Side-chain edits in a minibinder against a mycobacterial DUF3168 protein

The target is a DUF3168 domain-containing protein from Mycobacterium: MSYPTPKPAVKAARTVLAARFAPVQFATKIPNVRPEKFGRVSRAGGGMRSLVTDSARILVELWVNQSVPGGAVGVVEQFCCDAIAALQNAQGTFVDGVFIRGFTNIDGPVDFPDPDVTDMERWQFQGDWLVSTS

The starting design is a 73-residue minibinder: SYLRKIAFVMDLIAILYRNPNFNPDDAMVSPEQKDLKPYKKDFKKTAKTARKKFTDPEDVTDFVEAEAIKILS

Predicted starting complex, target first:
Amino acid sequence: MSYPTPKPAVKAARTVLAARFAPVQFATKIPNVRPEKFGRVSRAGGGMRSLVTDSARILVELWVNQSVPGGAVGVVEQFCCDAIAALQNAQGTFVDGVFIRGFTNIDGPVDFPDPDVTDMERWQFQGDWLVSTS
Amino acid sequence: SYLRKIAFVMDLIAILYRNPNFNPDDAMVSPEQKDLKPYKKDFKKTAKTARKKFTDPEDVTDFVEAEAIKILS
Repeated sequence: MSYPTPKPAVKAARTVLAARFAPVQFATKIPNVRPEKFGRVSRAGGGMRSLVTDSARILVELWVNQSVPGGAVGVVEQFCCDAIAALQNAQGTFVDGVFIRGFTNIDGPVDFPDPDVTDMERWQFQGDWLVSTS
Repeated sequence: SYLRKIAFVMDLIAILYRNPNFNPDDAMVSPEQKDLKPYKKDFKKTAKTARKKFTDPEDVTDFVEAEAIKILS
């Protein structure tokens, strides 16, 4: 029996969000030069659901500058809602050669202030990102 | 090879779940994949059943995996 090579589930989620919200930057690390809006996608846990499915728990953090028109809290909350929908709508598609089986078990979005970045609102959400291992 | 075949069948069923009008032949490019052509009606039926019974992607995925194993057994 030949075991499949694990696929980079976090990278696929980042690709979905970057495409949906261009030119907003999405990274796995916080950028050195922070634009008015940006996001971070990282793995918060999870594991193999079966030999053919990885259930990667992903964390998405979204920052919006306090100065944005319309009020940063409302803007970042809507940004989270739209990002959740983008990940849900990836179900049944290939992203970077990774087949997306779904995004579910969503916690949030929640206000989660970044004490080192006081000029921006940070909100976050988590969910199970189901991807093919093949 | 068996696990890759199961995963391919699951992916194909998931595509049909989202788009019932998808032509499975467009995804079957290798000889191993083309050997699955006799099961196209089974794949479409599985997608239809999953759509009727489940909305949670975890439940859909589990059902589709179990059905793929049955079809290829």

The site is made of strands and adjoining loops, where the target's hydrophobic L51, V52 and F99 lie among the positively charged R49 and R101 and the polar S50, T53, Q91 and T104. The binder meets it mainly through helices 1 and 3. All structures and changes in binding described here come from computation, not measurement. Each trial edits the best binder so far, called the template, and is compared with it.

Trial 1. D56E is predicted to be neutral. This binder loop residue hydrogen-bonds to the target's T104 as either aspartate or glutamate, so the loop seems able to accommodate an extra methylene. The template keeps D56.

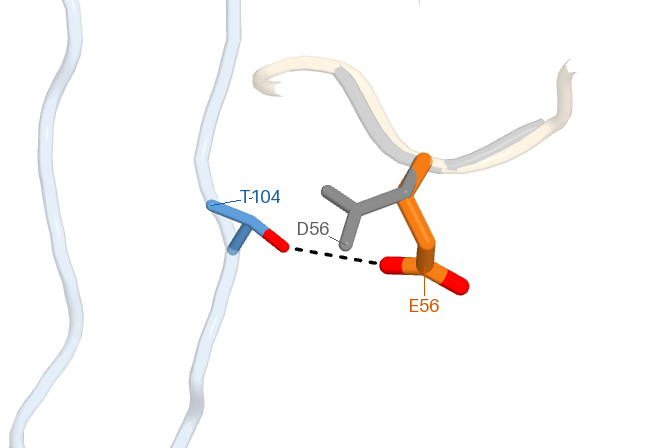
D56E beside target T104, with the old side chain in gray, the new one in orange and the target in blue. Here and below, any dashes link polar atoms that lie close in one sampled model; the text follows the consensus of the predictions, so the two can differ.

Trial 2. E58F is predicted to weaken binding and is not kept. The glutamate, on helix 3, forms a salt bridge with target R49 and a hydrogen bond with N105, but also lies near the target's like-charged D128. With phenylalanine, the binder cannot be placed reliably. The ring gives up the polar interactions and may be too bulky for this spot.

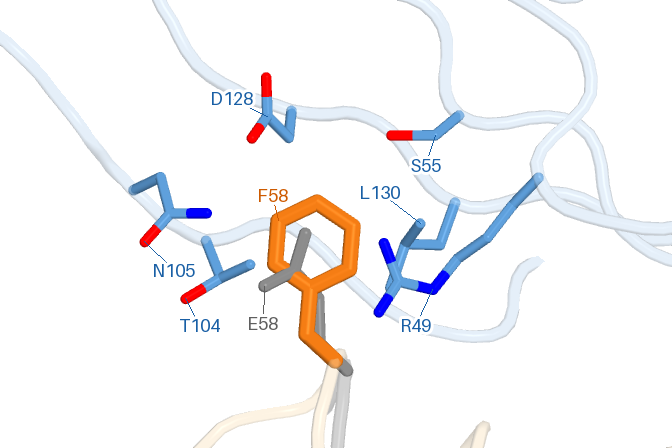
E58F with target R49, T104, N105, D128 and L130.

Trial 3. With E65H, the binder is predicted to bind far worse. E65, on helix 3, hydrogen-bonds to target S50 and rests against V52, whereas the variant has no dependable binding geometry. A rigid imidazole probably cannot reproduce glutamate's combination of a flexible stem for packing and a tip that accepts hydrogen bonds. E65 stays.

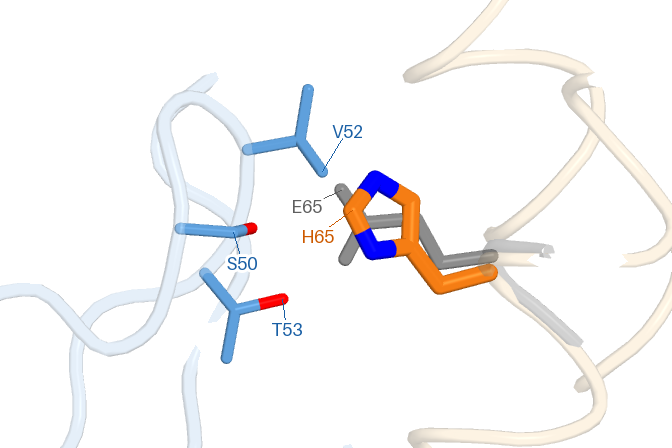
E65H, overlaid on the template's pose, with target S50, V52 and T53.

Trial 4. D62Y is predicted to be strongly deleterious and is dropped. The aspartate on helix 3 makes a salt bridge with target R49. Tyrosine replaces that compact negative charge with a large neutral ring, and the modelled complex becomes uncertain. Either the lost charge or the added bulk could be responsible.

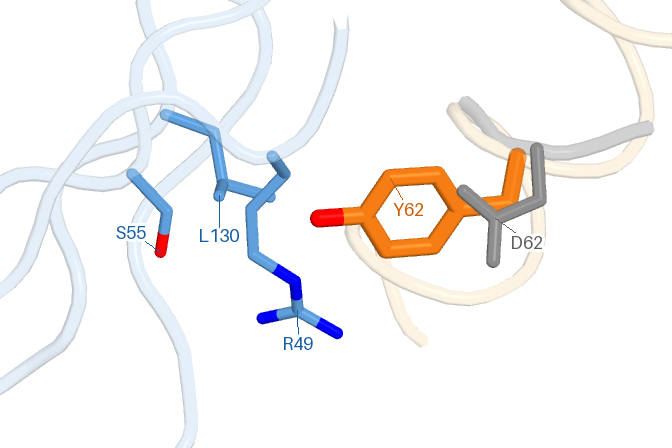
D62Y with target R49, S55 and L130.

Trial 5. T61M is predicted to weaken binding greatly. The threonine on helix 3 sits against T53 on a target strand, and no convincing arrangement emerges with methionine. A short side chain may be what lets the helix lie close to the strand here. The template retains T61.

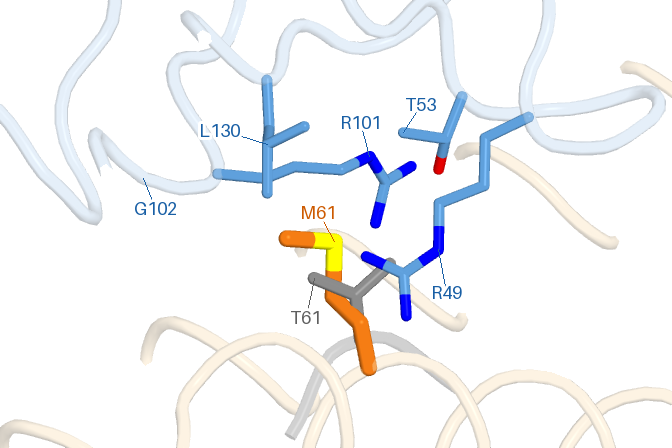
T61M among target R49, T53, R101, G102 and L130.

Trial 6. The L3E variant is predicted to bind much worse, so L3 remains. Near the start of helix 1, this leucine makes hydrophobic contact with the target's M1 and L51. Glutamate leaves the binder's position in doubt, plausibly because a carboxylate gains little from nonpolar neighbours in return for the water it must shed.

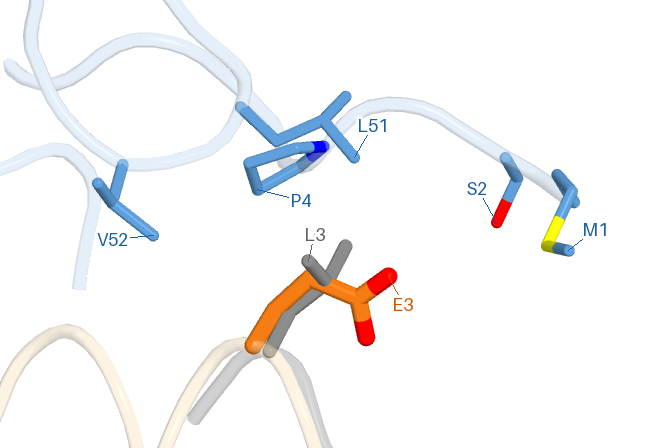
L3E with target M1, L51 and V52.

Trial 7. P57H is predicted to be deleterious. At the start of helix 3, the proline fits against target G102 and T104; the histidine variant has no well-defined fit. Because glycine lacks a side chain, proline's compact ring can approach the strand closely, which a larger polar ring may fail to do. The edit is discarded.

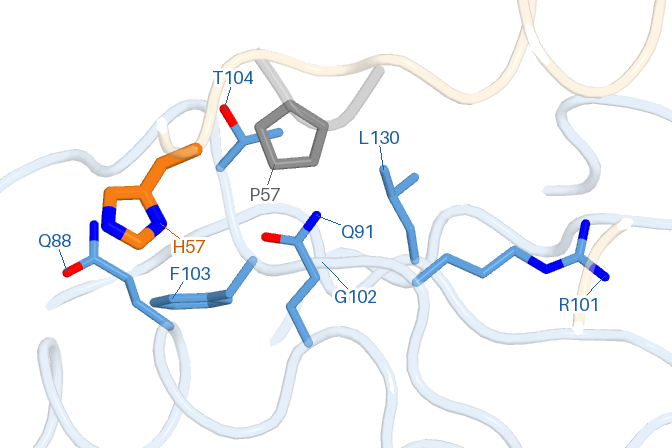
P57H, overlaid on the template's pose, with target Q91, G102, F103 and T104.

Trial 8. E58A is predicted to strengthen binding greatly and enters the template. The salt bridge to target R49 and hydrogen bond to N105 disappear, and alanine only grazes the target's R49, T104 and L130. Elsewhere, binder L3 gains contact with target V52, while binder R18 loses its hydrogen bond to the backbone of target N89. Relief of crowding and of repulsion from target D128 may outweigh the lost bonds. Phenylalanine also removes the charge yet fares worse than glutamate, which suggests that small size matters.

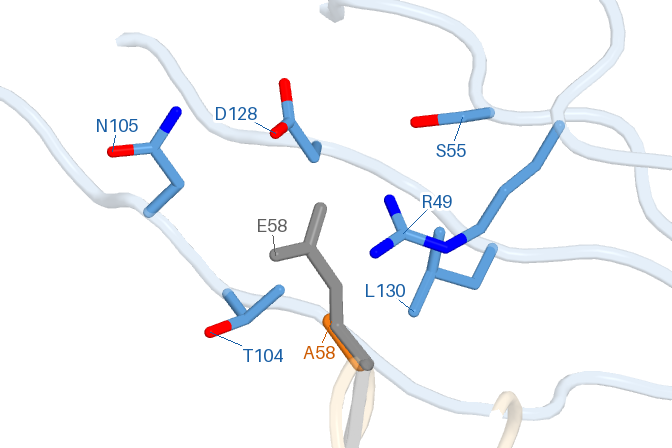
E58A with target R49, T104, N105, D128 and L130.

Trial 9. D62P is predicted to weaken binding sharply and is not carried forward. Proline cannot make aspartate's salt bridge to target R49, and no trustworthy complex results. It also lacks the backbone NH used in helical hydrogen bonding, so distortion of helix 3 may add to the cost.

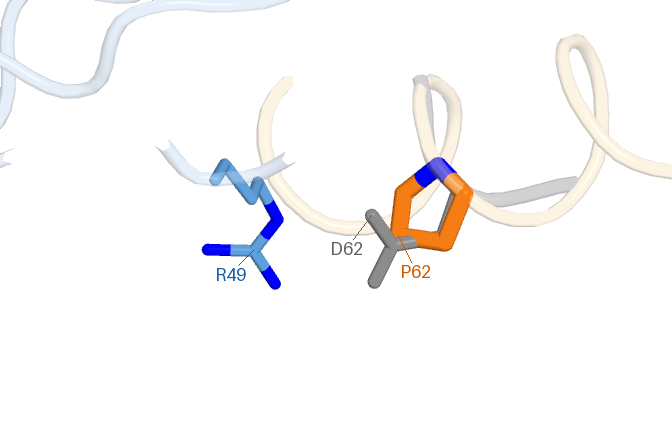
D62P, overlaid on the template's pose, with target R49.

Trial 10. M10D is predicted to be highly deleterious. On helix 1, methionine lies against target V52 and R101. Aspartate keeps contact with R101 and adds a salt bridge to it, but no longer reaches V52. Binder L3 also loses V52, and the backbone of binder A7 loses a hydrogen bond to R101. New hydrogen bonds from binder D11 to target S132 and binder R18 to target N89 do not compensate. Nonpolar coverage of V52 appears to be worth more than another charge pair, and M10 stays.

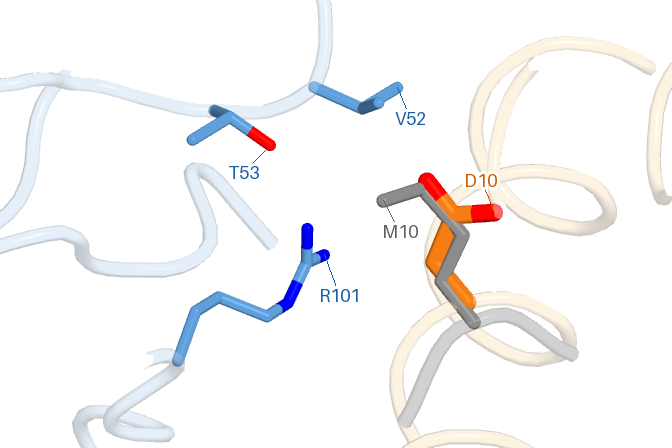
M10D with target V52, T53 and R101.

Trial 11. With D62Q, binding is predicted to be much weaker, and the template is unchanged. Glutamine can form hydrogen bonds and suits a helix, but it cannot replace the salt bridge to target R49, and the binder's placement is unresolved. That such a mild substitution costs so much points to the charge as the likely requirement.

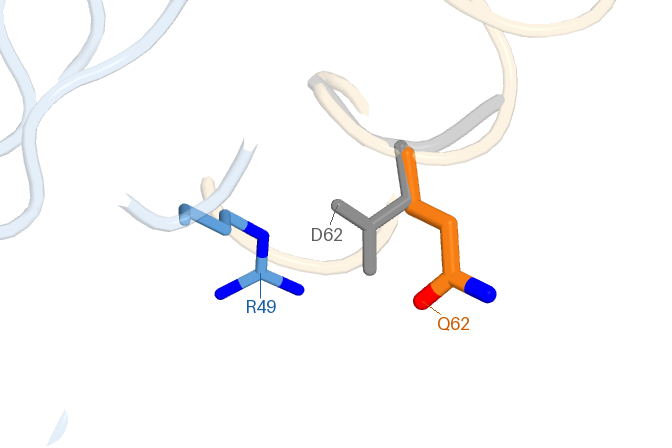
D62Q beside target R49.

Trial 12. D62Y, now on the template carrying A58, is again predicted to bind far worse and is rejected. As before, the carboxylate that pairs with target R49 is gone and the complex is poorly defined. A smaller side chain one helical turn away evidently does not make tyrosine acceptable.

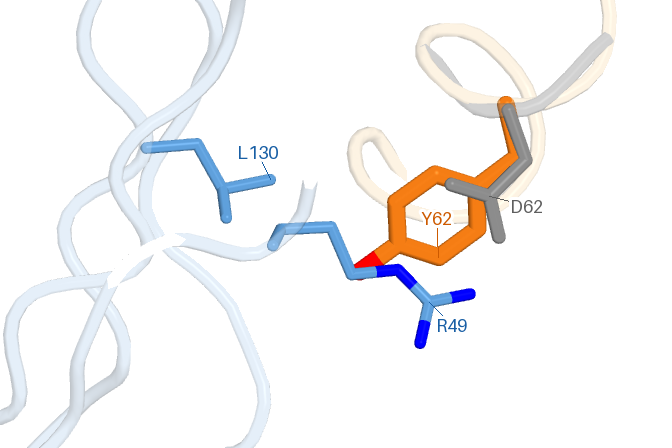
D62Y with target R49 and L130.

Trial 13. R4A is predicted to be beneficial and joins the template. Arginine and alanine alike merely brush the target's S134 from helix 1, so the contacts do not explain the gain. Alanine's preference for helices or the removal of a positive charge could contribute, but both are conjecture.

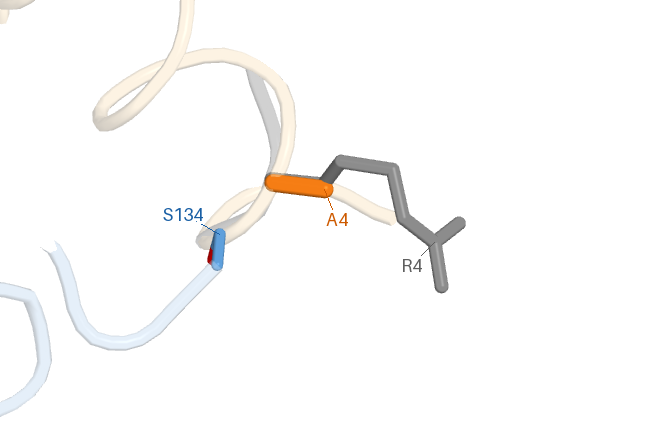
R4A beside target S134.

Trial 14. I15N is predicted to weaken binding substantially and is set aside. The isoleucine on helix 1 presses against target F99, whereas asparagine makes only glancing contact with target G92 and F99. Binder R18 regains its hydrogen bond to target N89, and binder A7 loses its backbone bond to target R101. The likely cost is that a short polar side chain leaves the aromatic ring poorly covered.

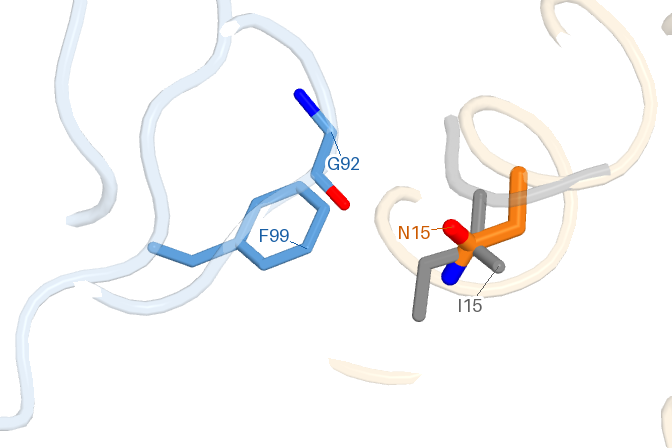
I15N with target G92 and F99.

Trial 15. The I15R variant is predicted to bind about as well as the template, which keeps I15. Arginine preserves the contact with target F99, presumably through its long aliphatic stem or flat guanidinium group. Binder R18 shifts its packing from target Q91 to G92 and T93. The hydrogen bonds of binder A7 and R18 change just as they do with asparagine, which supports F99 packing as the difference between the two outcomes.

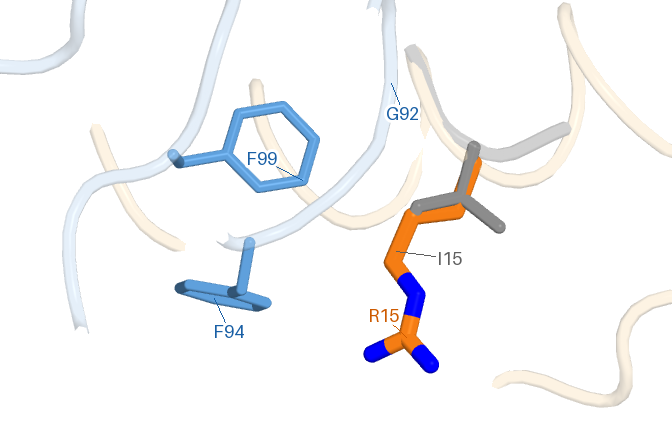
I15R with target G92, F94 and F99.

Trial 16. D11W is predicted to be severely deleterious. From helix 1, aspartate both touches target F99 and forms a salt bridge with R101. Tryptophan reaches the target's F94 and F99 but forfeits that bridge. Binder A7 also loses its contacts with target V52 and R101, and binder I15 comes away from F99. The large ring seems to gain its own contacts at its neighbours' expense, and D11 is retained.

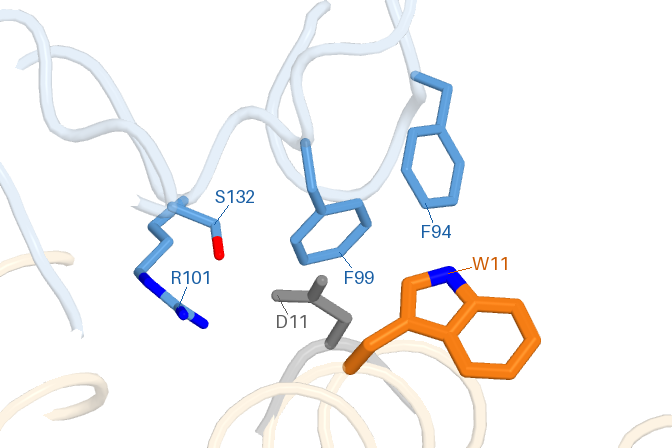
D11W with target F94, F99, R101 and S132.

Trial 17. With A58Q, the binder is predicted to bind much worse, so alanine stays. Glutamine leans on target R49, which alanine scarcely reaches. Binder P57 and R18 both lose packing against target Q91, with R18 instead engaging target G92 and the N89 backbone. Since glutamine is neutral, charge repulsion from target D128 cannot explain this result. More probably, a longer side chain here disturbs how helix 3 is seated.

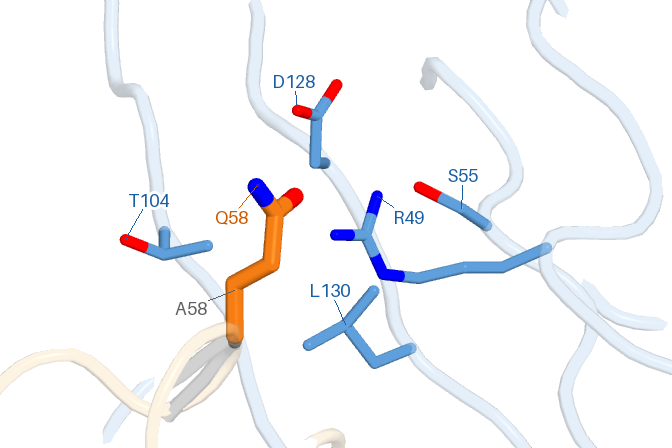
A58Q with target R49, T104, D128 and L130.

Trial 18. A14I is predicted to strengthen binding and is adopted. Alanine on helix 1 contacts target F99, while isoleucine spans both F99 and R101. Binder Y17 also gains contact with target Q91, although binder P57 loses its own, and the backbone bond from binder A7 to target R101 goes. The larger hydrophobic side chain probably fills space that alanine leaves open.

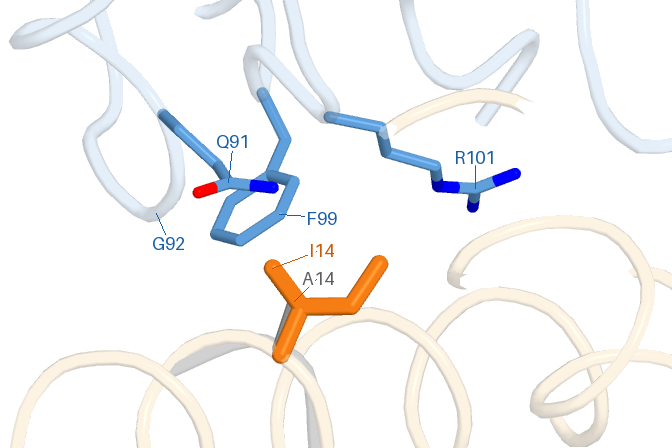
A14I with target Q91, G92, F99 and R101.

The best design overall carries R4A, A14I and E58A: SYLAKIAFVMDLIIILYRNPNFNPDDAMVSPEQKDLKPYKKDFKKTAKTARKKFTDPADVTDFVEAEAIKILS

It is predicted to bind far better than the starting design, and its interface is modelled with confidence.

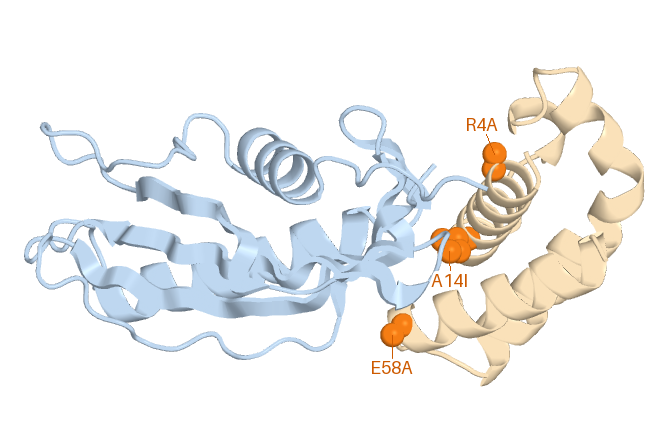
The whole final complex, with the target in pale blue, the binder in pale orange and the side chains changed by R4A, A14I and E58A as orange spheres.

On binder helix 1, the predictions favor nonpolar coverage of two target patches. Binder L3, I6, A7 and M10 gather around target V52, with L3 also reaching L51, while binder I14 and I15 cover target F99. Position 14 does better with isoleucine than alanine, and position 15 accepts isoleucine or arginine, both of which reach the ring. Binder D11 supplies a compact negative charge for target R101, and binder Y17 and R18 engage target Q91. At the peripheral position 4, alanine is preferred to arginine.

Around binder helix 3, the predictions favor compact side chains at 57, 58 and 61, together with well-placed acids: D62 for target R49, E65 for target S50 and V52, and either aspartate or glutamate at 56 for target T104. They argue against acids at binder positions 3 and 10, a short polar residue at 15, added bulk at 11, 57, 58 or 61, and removal of the charge at 62. A salt bridge alone does not make a residue worth having: at positions 10 and 58, predicted binding is much stronger with a nonpolar side chain of suitable size.